# Reshaping a minibinder against UPF0102 protein DRH79_02240

The starting design is a 90-residue minibinder that lays its second and fourth helices against UPF0102 protein DRH79_02240 from a Cloacimonadota bacterium. All structures and binding outcomes here are computed, with no measurements behind them.

Target sequence: MNLEHNKRLGQSGEDSAVDFLLSNGYKIITRNYHSAYGEIDIIALKDDTIVFIEVKTRSSNTEAALNSVSVSKQTKLTKTASIFLSQHTSYEQLATRFDVISIIHKSNRQQLNHLKDAF

Starting binder: QSLFDANPKNLDAVAQSISKELSESDPRKRRLKFFRFQPFFRGLTDEEVRKEFEERLRRAFKERGLSEEDLEDFLELIRIVVEARRREEQ

Predicted starting complex, target first:
Amino acid sequence: MNLEHNKRLGQSGEDSAVDFLLSNGYKIITRNYHSAYGEIDIIALKDDTIVFIEVKTRSSNTEAALNSVSVSKQTKLTKTASIFLSQHTSYEQLATRFDVISIIHKSNRQQLNHLKDAF
Amino acid sequence: QSLFDANPKNLDAVAQSISKELSESDPRKRRLKFFRFQPFFRGLTDEEVRKEFEERLRRAFKERGLSEEDLEDFLELIRIVVEARRREEQ
């Protein structure tokens, strides 16, 4: 697989996650938020909850990938979320949640699983 | 007006509240509890006040059997938030 195919697959997955979130009543605050410690794929808002979302895209076996965000990655996401909230203090009073959206490409279809409160 | 400039009793109360909330939480989700207290942490810009709070937090964690790893995670997050605010003020 070449670099262009992998890049398009990853971007298609994140775009699908955004569409899913919008259709389920989420407001998208920002995408690809960077800090010195890492990146958060999607930051969204629903029902007075700020939601930090990791998007995982796979073309094969999904169960382990769906449920596995390493402790190291969880730490990086937490640090990045803390910086985001420090820079956007109007959100600091909201409840916070970390979600995983897993997208599997099988044949001509995408299968999307939204794991709320994943960690 | 900083919550910490005039009221050292808030340091103990907050340290106890954090420690209680974490001890009652799923260990895998303890980092989420940090965000409930982030406005307080952001105000710990005076280094002596912050060090005093960190000592009180350490005692409160130990009293409730929370691990040193949990404590170090929280202390690191506190320092990140304080440093981020200081850089914005420059």
């Amino acid at each position: 697989m070449n670099l262009e195919h992998n890049k398009r697959l990853g971007q298609s997955g994140e775009d699908s996650a955004v569409d899913f979130l919008l259709s389920n009543g989420y407001k998208i605050i920002t995408r690809n938020y960077h800090s010195a410690y890492g990146e958060i794929d999607i930051i969204a808002l629903k029902d007075d909850t700020i939601v930090f979302i990791e998007v995982k895209t796979r073309s094969s076996n999904t169960e382990a990938a769906l449920n596995s965000v390493s402790v190291s990655k969880q730490t990086k996401l937490t640090k990045t979320a803390s910086i985001f909230l420090s820079q956007h203090t109007s959100y600091e009073q909201l409840a916070t949640r970390f979600d995983v959206i897993s997208i599997i490409h099988k044949s001509n279809r995408q299968q999307l699983n939204h794991l709320k409160d994943a960690f | 007006q900083s919550l910490f400039d005039a009221n050292p009793k808030n340091l103990d109360a907050v340290a106890q509240s954090i420690s209680k909330e974490l001890s009652e939480s799923d260990p895998r989700k303890r980092r989420l509890k940090f965000f409930r207290f982030q406005p307080f942490f952001r105000g710990l810009t005076d280094e002596e006040v912050r060090k005093e709070f960190e000592e009180r937090l350490r005692r409160a964690f130990k009293e409730r059997g929370l691990s040193e790893e949990d404590l170090e995670d929280f202390l690191e997050l506190i320092r990140i938030v304080v440093e981020a605010r200081r850089r914005e003020e420059q």

On binder helix 2, F35 nestles among target T78, A81, S82, L85, T96 and F98, where a helix meets a strand. Nearby, binder L32 covers target F98 and F119, while binder R31 and Q38 hydrogen-bond to the target helix. Helix 4 brings L77 and I80 against target K79. Salt bridges join binder K29, R42 and E76 to target D117, E92 and K79, respectively.

Every mutation is in the binder, and each mutant is compared with the incumbent, the best design so far.

## F35Y and Q38R

This pair is predicted to be severely damaging. The mutant cannot be placed reliably, so its contacts are unknown. A hydroxyl may fit poorly in the phenylalanine's pocket, or arginine may spoil the glutamine's hydrogen bonds to target S82 and S86.

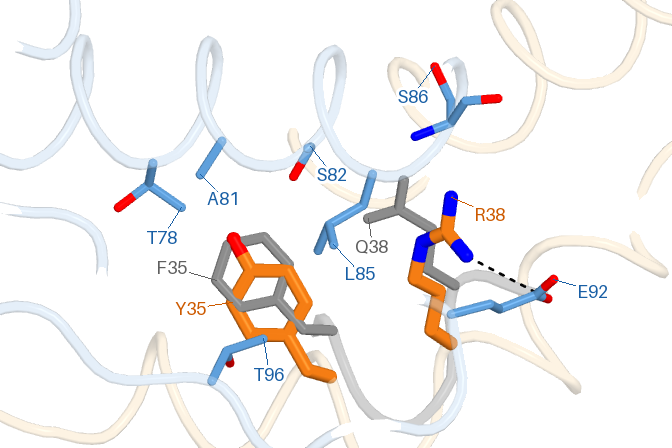
F35Y and Q38R, with old side chains gray, new ones orange and target residues, including S82, L85 and S86, blue. The close-ups each come from a single predicted structure, whose polar contacts are dashed; the discussion ignores those that don't recur across predictions.

## E88H

Histidine here is predicted to be tolerated, without gain, and the incumbent stays. The helix 4 glutamate only grazes target S86, whereas the ring rests against target Q87, apparently too peripheral a contact to matter.

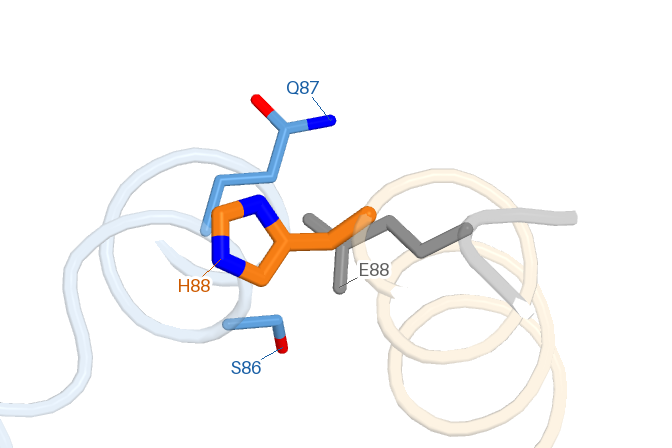
E88H beside target S86 and Q87.

## L32T

L32T is predicted to be advantageous and gives a new incumbent. Threonine meets target F98 and F119 just as leucine does, so the contacts do not explain the gain. A smaller, partly polar side chain may suit a spot close to the target's loop backbone.

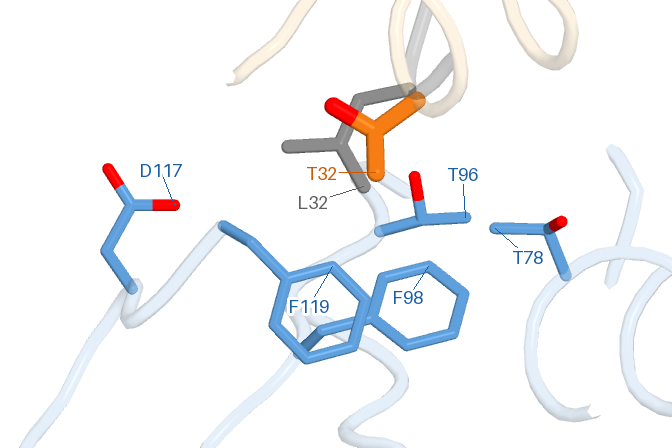
L32T with target F98, D117 and F119.

## R31Q

The prediction is that R31Q is damaging. In the incumbent, the arginine lies against target T78; glutamine gives that up and hydrogen-bonds to target T75. The bond probably cannot make up for the lost reach or charge.

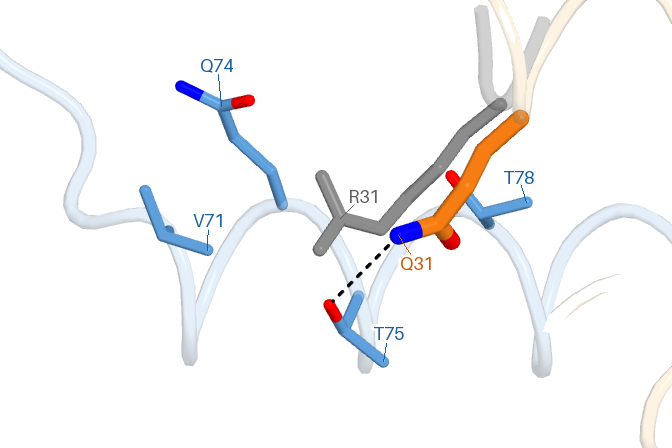
R31Q near target Q74, T75 and T78.

## R31Q and E88Q

Together, these are predicted to be damaging. Binder Q31 again leaves target T78 for T75, while binder Q88 turns a glancing contact into a hydrogen bond to the target's S86 backbone. That addition does not appear to offset losing the arginine.

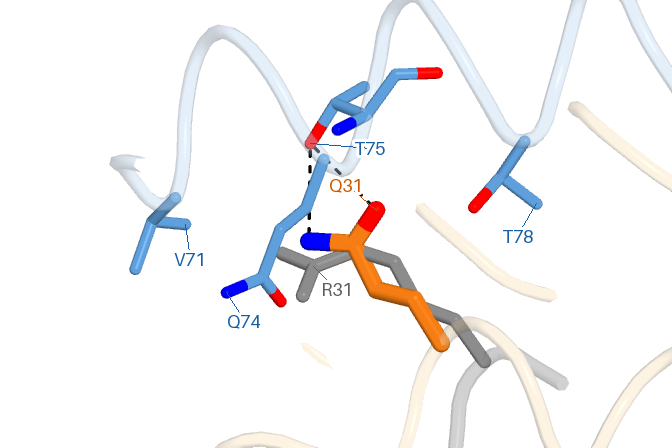
R31Q in the double mutant, with target Q74, T75 and T78.

## F35W

Tryptophan is predicted to be severely damaging, and no dependable binding arrangement emerges. This time the fault belongs to position 35 alone. The pocket between the target's helix and strand probably accommodates a phenyl ring but not the larger indole.

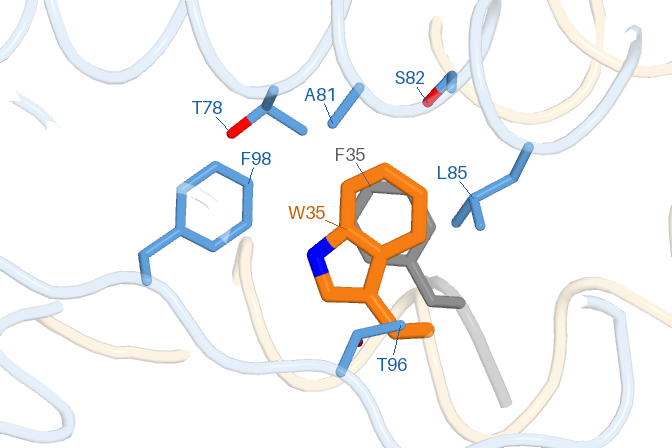
F35W among target T78, A81, L85 and F98.

## R28N and E88Q

The pair is predicted to be tolerated but neutral, and is not kept. Binder loop residue 28 only brushes target Q74 and F119 in either form. Binder Q88 again bonds to the target's S86 backbone, a reminder that an extra hydrogen bond need not improve a design.

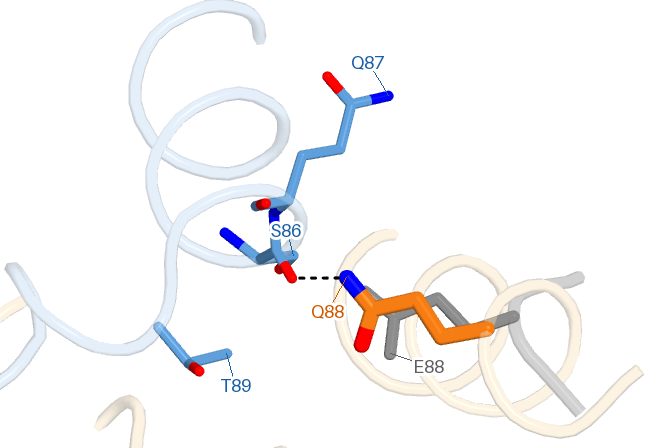
E88Q beside target S86, Q87 and T89.

## D73N

Predicted to be advantageous, D73N joins L32T in the incumbent. Neither side chain at this helix 4 position keeps contact with the target, so the effect looks indirect. Binder K29 gains packing against target D117, binder R31 against target Q74, and binder T32 now hydrogen-bonds to the target's F119 backbone. Removing a negative charge may let the binder settle differently.

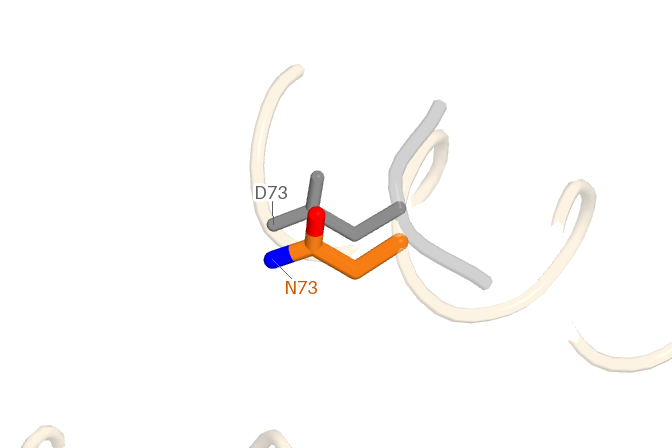
D73N, with no target residue close enough to draw.

## R31Q

On this background, too, R31Q is predicted to be damaging. Arginine hydrogen-bonds to target Q74 and lies along Q74 and T78, whereas glutamine engages target T75. Binder K29, Q38 and P39 also lose packing, suggesting a wider loosening.

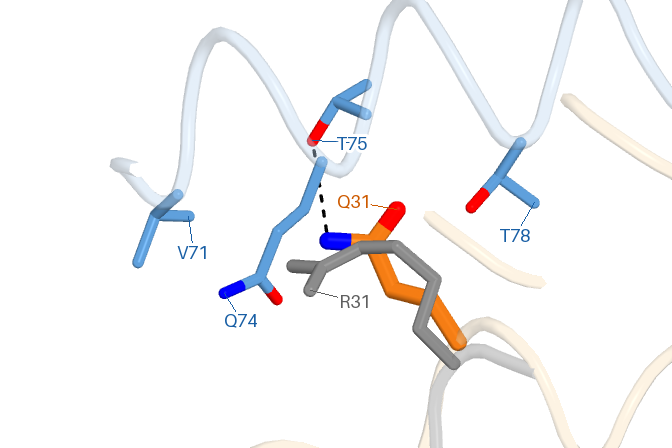
R31Q with target V71, Q74, T75 and T78.

## R31Y

Tyrosine is predicted to be severely damaging. It keeps the packing against target T78 but loses the side-chain contacts with target Q74, although the backbone of binder R28 picks up a hydrogen bond there. Binder K29 and P39 lose packing as well. A rigid, neutral ring seems a poor substitute for a flexible cation.

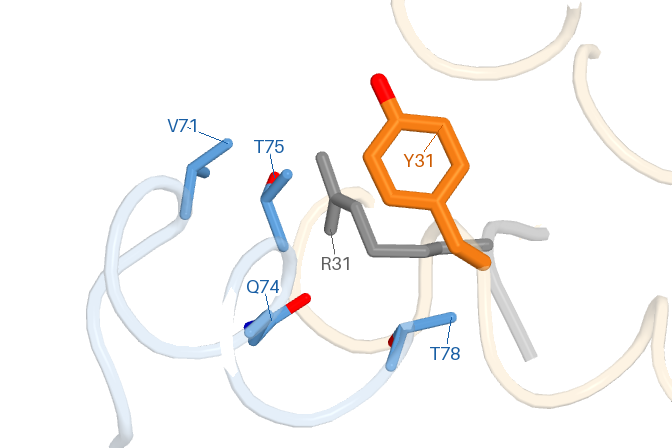
R31Y near target Q74, T75 and T78.

## Q38E and P39E

These mutations are predicted to be severely damaging, leaving no trustworthy model of the complex. In the incumbent, binder Q38 hydrogen-bonds to target S86, E92 and the S82 backbone, and binder P39 touches target E92. Glutamate lacks the amide's donor group, and both new carboxylates could repel target E92, though their effects cannot be separated.

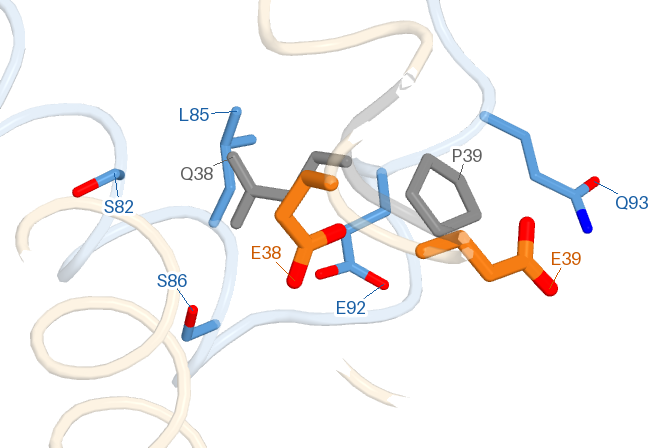
Q38E and P39E laid onto the earlier design's pose, with target S82, S86 and E92.

## T32S and P39L

This combination is predicted to be damaging. Serine keeps the contact with target F98 and the bond to the F119 backbone, but no longer packs against F119, plausibly for want of threonine's methyl. Leucine touches target E92 as proline does, while binder R31 and Q38 lose hydrogen bonds. Either mutation could be responsible.

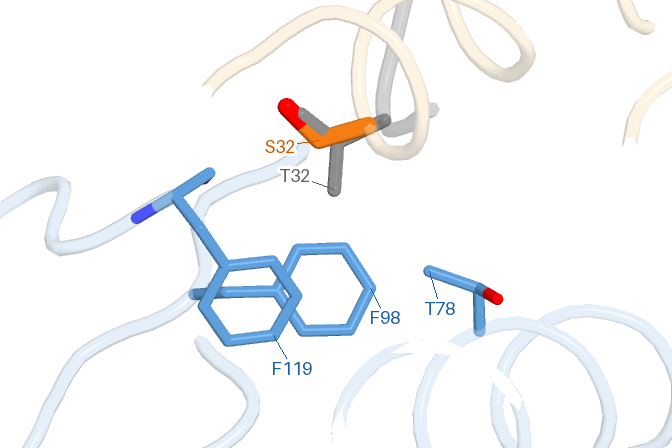
T32S with target T78, F98 and F119.

## K29H

K29H is predicted to be tolerated, making no real difference, so lysine stays. Histidine preserves the bond to the target's D117 backbone and the packing against D117 and F119. The salt bridge disappears, as does binder T32's bond to the target backbone, so neither seems essential.

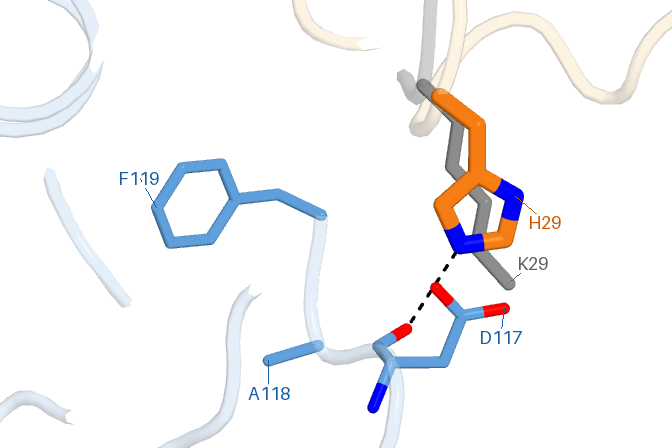
K29H beside target D117, A118 and F119.

## R28N and A84T

The pair is predicted to be advantageous, and both enter the incumbent. Binder residue 28 remains marginal, but threonine packs against target S86, which alanine scarcely reaches, and binder E88 gains packing and a hydrogen bond with target Q87. Better filling along helix 4 is the likelier cause, although A84T is never tested alone.

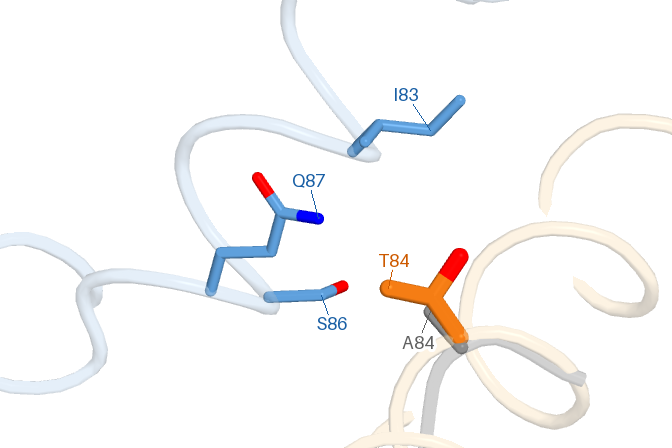
A84T with target I83, S86 and Q87.

## R31Q

Once more, glutamine is predicted to be damaging. It trades the arginine's contacts with target Q74 and T78 for T75, and binder E88 loses its bond to target Q87. The consistency across backgrounds suggests a preference for arginine's length and charge.

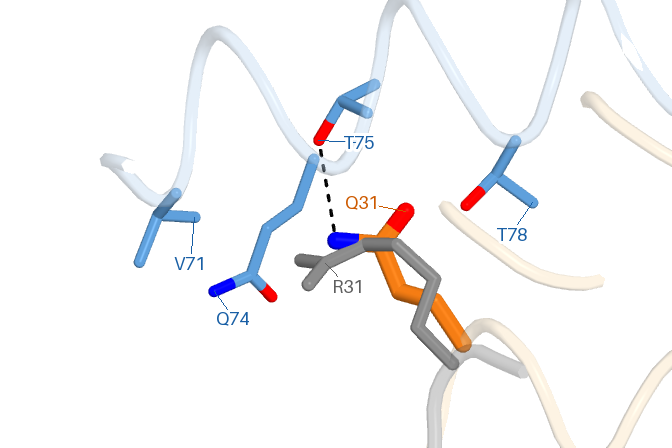
R31Q alongside target Q74, T75 and T78.

## F35L and V81T

This mutant's changes are predicted to be severely damaging. Leucine retains target T78, S82 and F98 but misses A81, L85 and T96, and binder T32 lets go of target F119. Binder T81 hydrogen-bonds to target S82, which valine only skims. An underfilled pocket is the likely problem, though V81T may contribute.

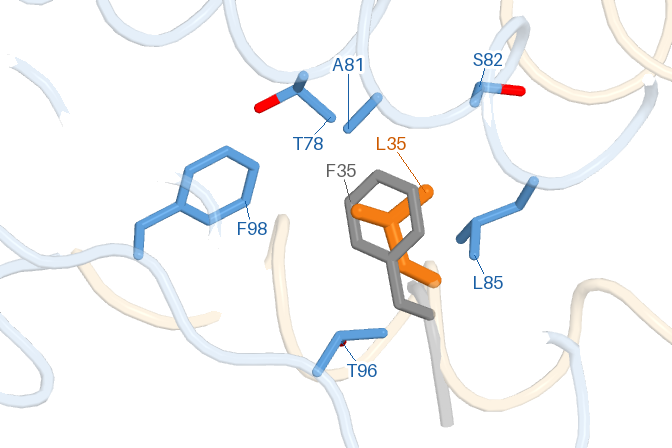
F35L among target A81, L85, T96 and F98.

## The resulting design

The best design carries R28N, L32T, D73N and A84T. Together they are predicted to be strongly advantageous over the start, and the interface is modelled with confidence.

Final binder: QSLFDANPKNLDAVAQSISKELSESDPNKRRTKFFRFQPFFRGLTDEEVRKEFEERLRRAFKERGLSEEDLENFLELIRIVVETRRREEQ

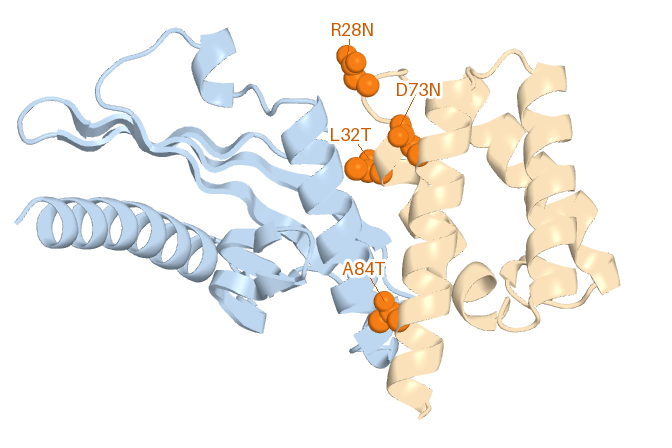
The final complex, with the target pale blue, the binder pale orange and side chains that differ from the start as orange spheres.

## What this target wants

The predictions favor a helix 2 built around phenylalanine at binder position 35, filling the pocket between the target's helix and strand. Around it they favor arginine at 31 to reach target Q74 and T78, threonine at 32 against target F98 and F119, and a neutral hydrogen-bond donor, glutamine, at 38.

On helix 4, binder L77 and I80 supply hydrophobic packing, and the favored design has asparagine at 73 and threonine at 84. Binder R42 and E76 keep their salt bridges to target E92 and K79, though like L77 and I80 they are never varied. Binder positions 28, 29 and 88 accept the polar alternatives tried.

The predictions argue against glutamine or tyrosine at binder position 31 and tryptophan at 35. From paired mutations only, they also discourage tyrosine or leucine at 35, serine at 32 with leucine at 39, arginine at 38, and acidic side chains at 38 and 39 facing target E92.